Designing a nanobody against a bacterial DUF59 protein

Our target was a bacterial DUF59 domain-containing protein.

Target sequence: MVTEEKVKEAVAQVIDPEIRLNVVDLGFIYGIEVEEGNVDIKMTLTTRGCPLHQLLSKQVEEVVHSIEGVKSVKVNLVWDPPWSPKMMTDSAKKFLGFRDDMMEE

Starting nanobody, numbered sequentially along the chain: DVQLVESGGGLVQAGGSLRLSCAASGFTFGNYVMYWGRQAPGKGREWVSGILSSGIVLAYASSVKGRFTISRDNAKNTLYLQMNNLKPEDTALYYCVKPEYERIPGGVVVNTDDYWGQGTQVTVSS

The predicted pose of the binder on its target:
């Protein structure tokens, strides 16, 4: 059975090649909707001009498609709200060696 | 291959300013997040600030926020650190850092694989 949690676990395999953290810990995933094996993902990146955004969205699509029971995957790149470093998880911030009080908006 | 050459350090009185530069080569500079790190006498290395390829600043160490400004010029493959209102506690060897990535369980990266330059010495006298 496809669940939002299973999708999130799969998406966490995708690594941003610049920051070298998974896209979930980076706070790139704005939403996951699962309905009868149909998966819709809202995803952002650090900027609209990033030439790797098609690569990352394709990798997300591929890892989610590999989940048993998934019928379709749609990855929607969104830019509102703009990504900021504060969207990263606590583990990502520790990985980078920064605390919350050091993050920029 | 990868080379990171820091410059701009020196001896300065408290309250003064310095601008550090890091000339990068051997990789596509414009694709990488870059960091400044420093090592004070008798202390371990610490992260000072980081900046994405896009120019978005990730963070400043709380001890330097408001006084230091990280920037980059991707056309010149150069990373900068503008240091204002310098204090004796800013005395350290300052390093330009290019992250390197190794996959391990849980997403933890072993820091020993990052490329660190030779460093530029900043000495702030009281």

Every structure and outcome here was computed rather than measured.

1. We began with the starting nanobody as the reference, meaning the best design so far. The first mutant made two replacements in its CDR2 loop, L58Y and A59K. The reference had no reliable placement on the target, so neither old residue had known contacts. The predicted outcome for binding was a decline. The mutant could not be placed reliably either, and we cannot say which replacement was responsible.

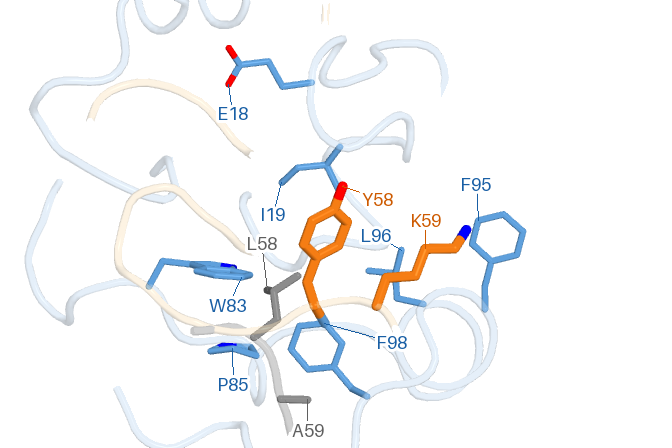
L58Y and A59K are shown with target residues including W83, P85 and F98, with old side chains in gray, new ones in orange and the target's residues in blue. Each close-up shows one of several predicted models, with close polar atoms joined by dashes; the text counts only contacts that most of the models share.

2. Next came R103Y and V109L in CDR3, where the old residues likewise had no known partners. For this mutant, predicted affinity stayed about level with the reference. Trading a positive charge for an aromatic ring and lengthening a hydrophobic side chain left the binding mode unresolved, and neither replacement was kept.

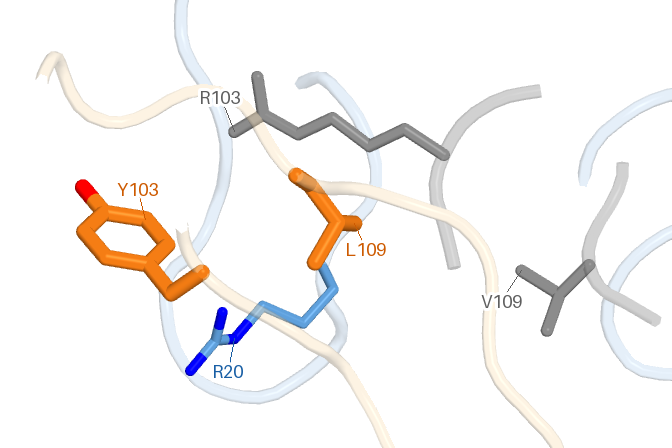
R103Y and V109L are shown with target R20, the old binder laid onto the new pose.

3. L58H put a polar ring in place of the CDR2 leucine, whose contacts were still unknown. What it did to predicted binding was reduce it. No dependable complex emerged, so we can only suggest that losing the leucine's hydrophobic surface mattered.

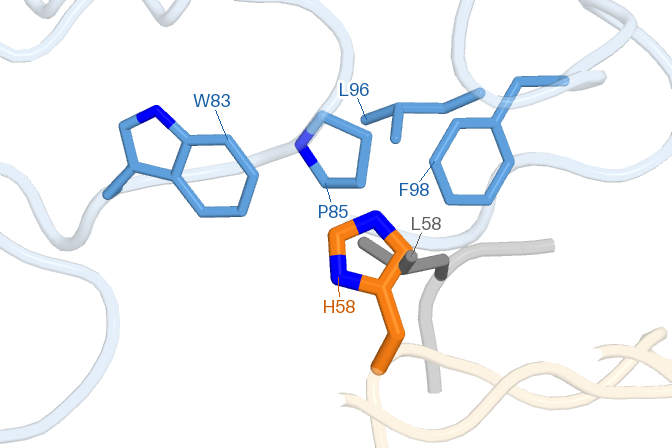
L58H is shown with target W83, P85, L96 and F98.

4. L58N exchanged the same leucine for an amide of similar shape. In the prediction, this mutant looked like a worse binder than the reference. Its position on the target remained uncertain, though the result fitted the idea that polarity was unwelcome here.

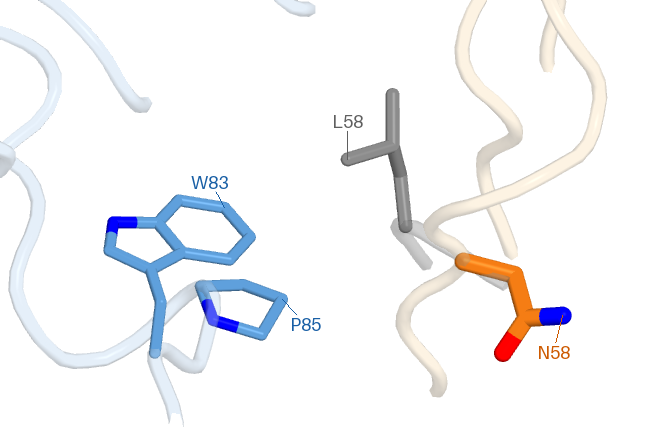
L58N is shown with target W83 and P85.

5. One residue along, A59W replaced a methyl group, with no assigned contacts, by the largest side chain available. As long as A59W was included, the binder was expected to underperform the reference. Crowding is conceivable, but we had no trustworthy structure in which to check.

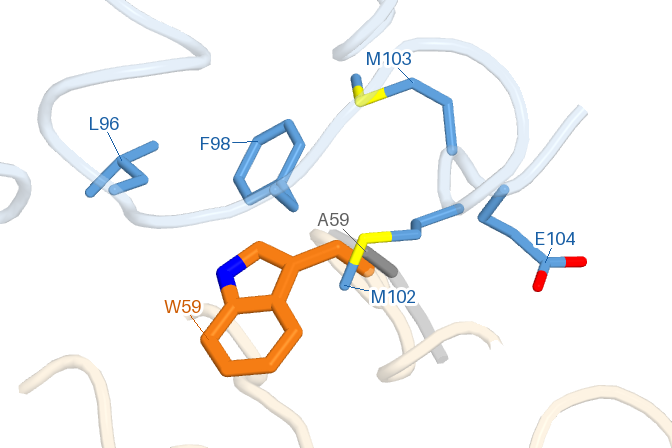
A59W is shown with target L96, F98, M102, M103 and E104.

6. On the other side of the leucine, V57Y swapped a small branched residue, also without known partners, for an aromatic one. The computed outcome for binding was a decline. The docking stayed ambiguous and offered no explanation.

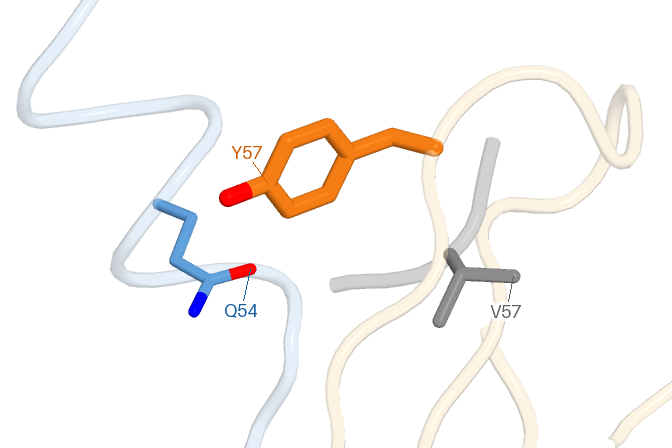
V57Y is shown with target Q54, the old binder laid onto the new pose.

7. G50L and I56V added a side chain at one CDR2 position and trimmed another. What either old residue touched was unknown. For this mutant, predicted affinity fell relative to the reference. With both replacements made together and no settled complex, we could not divide the blame.

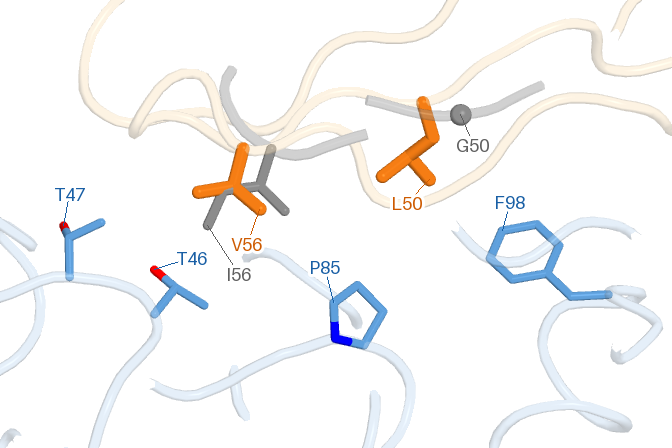
G50L and I56V are shown with target T46, T47, P85 and F98.

8. L52V and I56Y shortened one hydrophobic CDR2 residue and made another aromatic, again with no earlier contacts to go on. Their effect on modelled binding was to reduce it. This mutant also lacked a credible placement, leaving the cause open, and the starting sequence remained the reference.

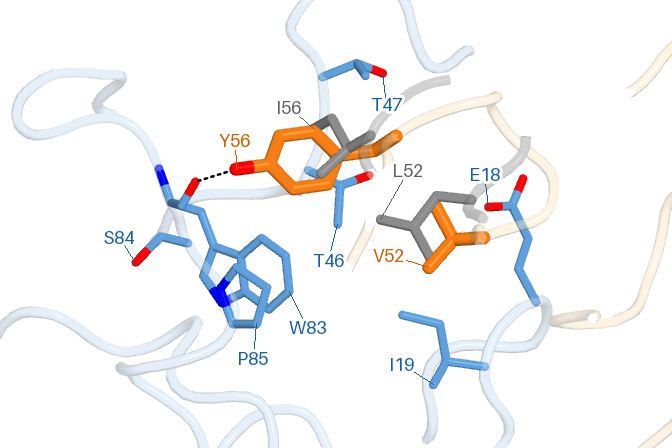
L52V and I56Y are shown with target residues including E18, I19, T46, T47 and W83.

9. Back in CDR3, N111P replaced a polar asparagine, with no established contacts, by proline. In the prediction, this mutant looked like a far better binder than the reference. The nanobody now took up a well-defined position, with P111 resting against the target's F95. Proline offers a nonpolar ring that suits an aromatic neighbour, and it restricts the backbone, so it may have both supplied a contact and steadied the loop. The N111P mutant became the reference.

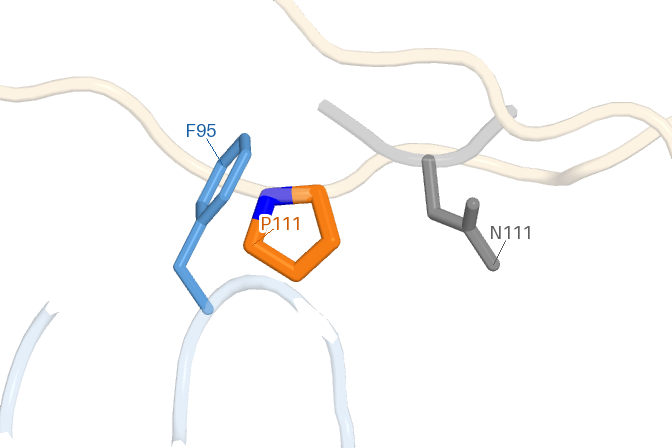
N111P is shown with target F95.

10. On that background came S53P in CDR2 and Y101V in CDR3. S53 had hydrogen bonded to target E18 through both its backbone and its side chain, while Y101 had lain against target R20 and F95. With this pair included, the binder was predicted to underperform the reference by a wide margin. The defined binding mode disappeared. Proline has neither a backbone NH nor a hydroxyl to donate, and valine lacks tyrosine's broad face. Either loss could have mattered, and this mutant did not separate them.

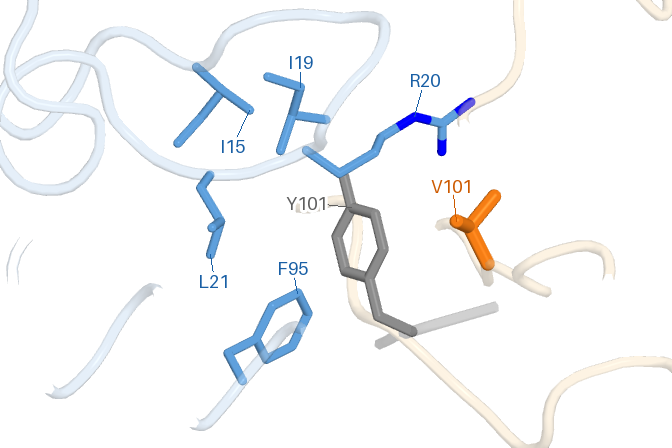
Y101V is shown with target residues including I19, R20 and F95, the mutant laid onto the earlier design's pose.

11. L58I moved a single methyl branch. In the reference, the binder's L58 touched target P85 and made a backbone-to-backbone hydrogen bond with target E104. The predicted outcome for binding was a steep decline, and the complex was no longer well defined. Isoleucine is just as large and about as hydrophobic as leucine, so the site appeared to demand a particular shape. Branching next to the backbone may have spoiled the fit against P85.

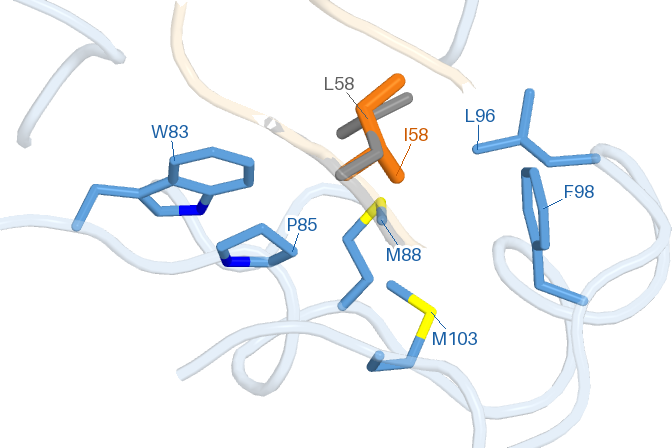
L58I is shown with target residues including W83, P85, M88 and F98.

12. L52Y enlarged a CDR2 leucine that had nestled among target E18, I19, T46 and W83. For this mutant, computed affinity fell far below that of the reference. No reliable placement survived. A side chain with neighbours on several sides probably had little room to grow into a long, rigid ring.

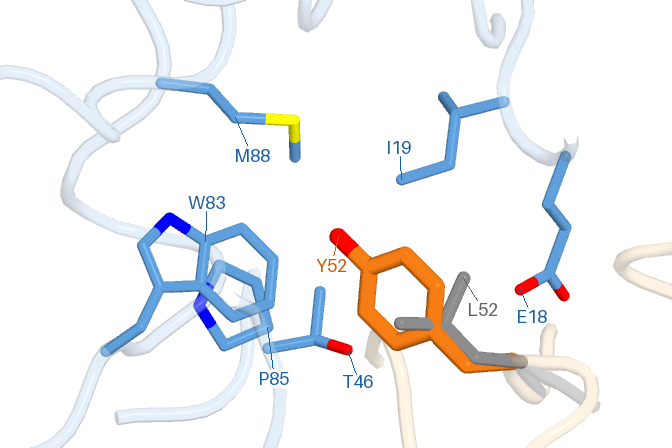
L52Y is shown with target residues including E18, I19, T46 and W83, the mutant laid onto the earlier design's pose.

13. L58N was then tried with P111 present, replacing the leucine that met target P85 and E104. What it did to predicted binding was reduce it sharply, leaving the docking uncertain. Asparagine could in principle keep the backbone hydrogen bond, so the likelier problem was a shorter, polar side chain facing the nonpolar ring of P85.

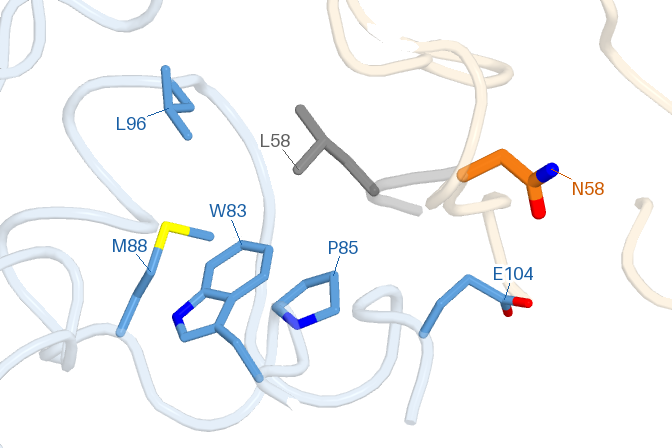
L58N is shown with target W83, P85, M88, L96 and E104, the mutant laid onto the earlier design's pose.

14. Y101W enlarged the CDR3 aromatic residue that leaned on target R20 and F95. As modelled, this mutant looked like a worse binder than the reference. W101 kept both partners, and the binder's V33 gained a side-chain contact with target E18, but its framework residue K65 stopped resting against target M102. The bigger ring may have shifted the nanobody a little, although these contacts do not clearly explain the decline.

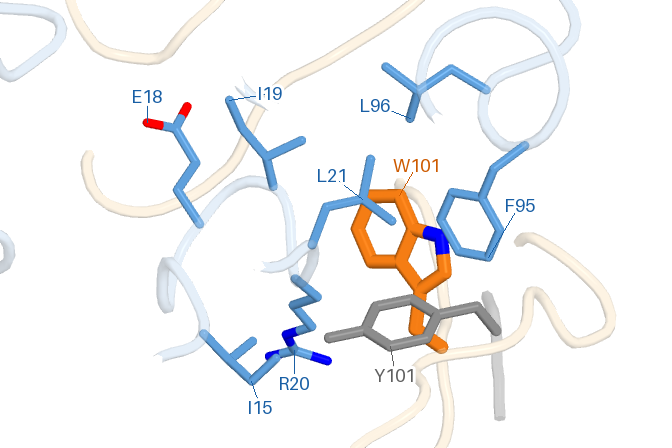
Y101W is shown with target residues including E18, I19, R20 and F95.

15. L52I rearranged the branching of the leucine among target E18, I19, T46 and W83. As long as L52I was included, the binder was expected to underperform the reference. I52 still reached I19 and T46, but no longer E18 or W83. Elsewhere, the binder's V33 lost its backbone hydrogen bond to E18, and its K65 lost both a hydrogen bond to the backbone of target D101 and its contact with M102. Leucine's shape seemed to help seat the wider interface.

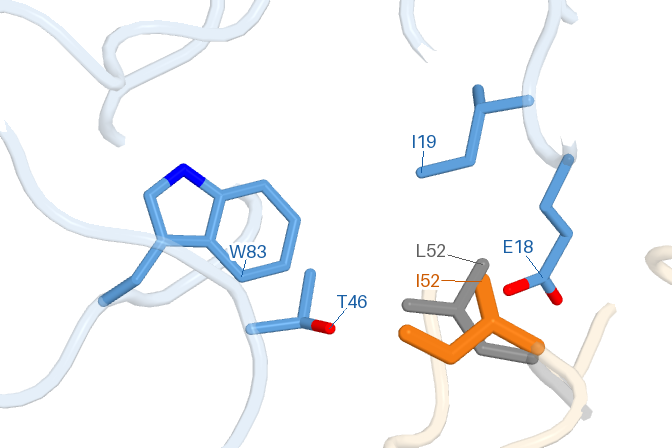
L52I is shown with target E18, I19, T46 and W83.

16. L58S cut the leucine beside target P85 and E104 down to a small hydroxyl-bearing residue. The predicted outcome for binding was a large decline. The mutant had no convincing position on the target, plausibly because serine was too short and too polar to cover the surface leucine had covered.

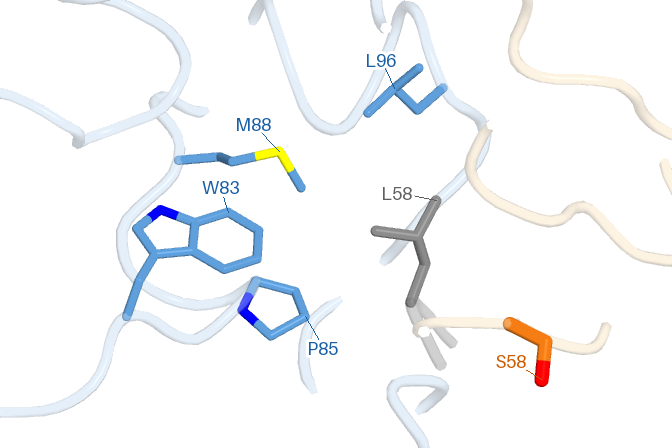
L58S is shown with target W83, P85, M88 and L96.

17. L58R gave that same position, next to P85 and E104, a long, positively charged side chain. For this mutant, predicted affinity dropped steeply relative to the reference, and the binding mode was again unresolved. One might have imagined a salt bridge to E104, but leucine's hydrogen bond there involved only the backbones. Like the other replacements at 58, arginine probably failed to reproduce a close nonpolar fit.

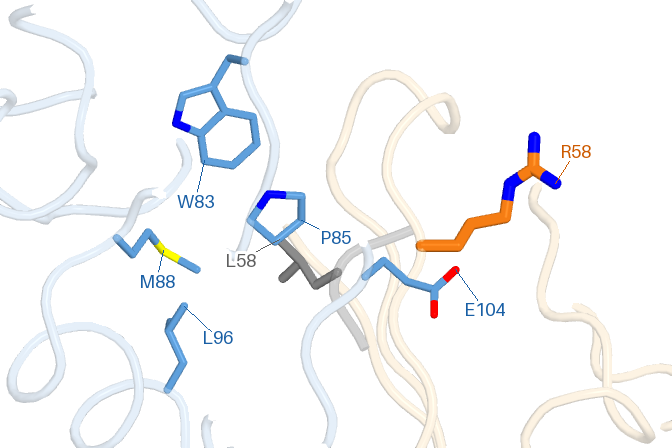
L58R is shown with target W83, P85, M88, L96 and E104, the mutant laid onto the earlier design's pose.

18. V33I in CDR1 was paired with D114N in CDR3. V33 had made a backbone hydrogen bond to target E18, whereas D114 had no consistent contact with the target. What the pair did to predicted binding was improve it greatly. I33 now pressed against E18 and I19, without the earlier hydrogen bond, and N114 still had no steady partner. The binder's Y35 gained a hydrogen bond to the backbone of target L96, and L58 reached target F98, while L52 lost touch with E18. The longer side chain at 33 may have filled space beside I19, but removing the charge at 114 could also have helped indirectly. Neither was tested alone, and both were kept.

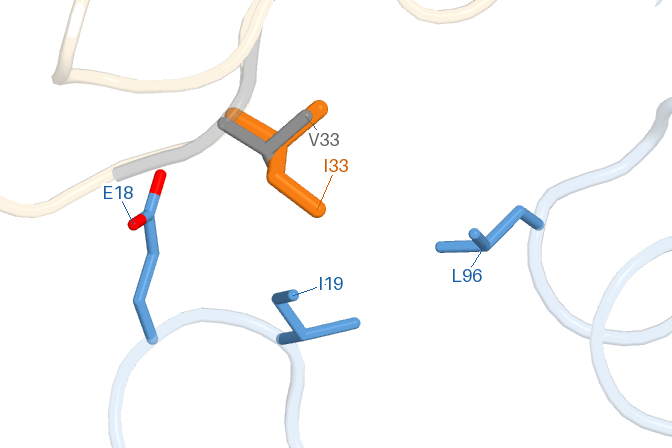
V33I is shown with target E18, I19 and L96.

That mutant was the best design overall. It carried V33I, N111P and D114N, had a confidently modelled interface, and was predicted to bind far better than the starting nanobody.

Final sequence: DVQLVESGGGLVQAGGSLRLSCAASGFTFGNYIMYWGRQAPGKGREWVSGILSSGIVLAYASSVKGRFTISRDNAKNTLYLQMNNLKPEDTALYYCVKPEYERIPGGVVVPTDNYWGQGTQVTVSS

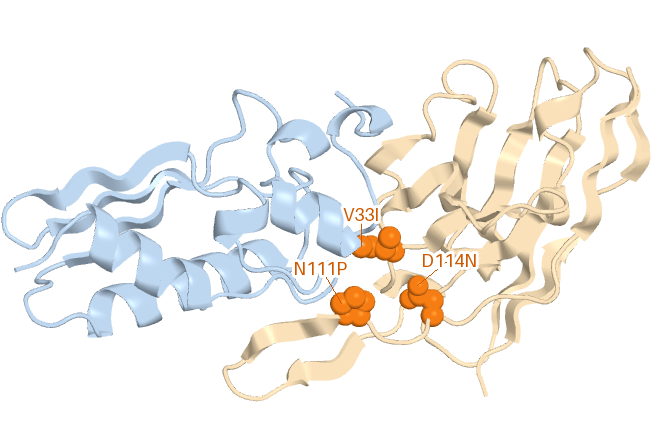
The whole final complex is shown with the target in pale blue, the binder in pale orange and the side chains that differ from the start as orange spheres.

So what did this target want? Around its E18, I19 and T46, the predictions favored medium-sized aliphatic side chains: leucine at binder position 52 and, with the credit shared with D114N, isoleucine at 33. The binder's S53 supplied hydrogen bonds to E18, and I56 lay against T46 and T47. At target F95, they favored proline at 111, the only single replacement that improved predicted binding, and tyrosine over tryptophan at 101. Y101 and V109 also covered target R20.

Against target P85 and F98, the predictions favored leucine at 58 over everything tried. The binder's Y35, W47 and small A59 also met F98. Near the target's C terminus, the backbones of binder L58 and Y60 paired with E104 and M102, while the polar framework residues S62 and K65 hydrogen bonded to D101. Many of these supporting residues were never varied alone, so their roles rest on the modelled structure.

The predictions argued against polar or charged residues at 58, large rings at 52, 57 or 59, and combining S53P with Y101V. They also disfavored isoleucine at 52 and 58, where an exchange that looks conservative on paper seemed to lose the fit that leucine provided.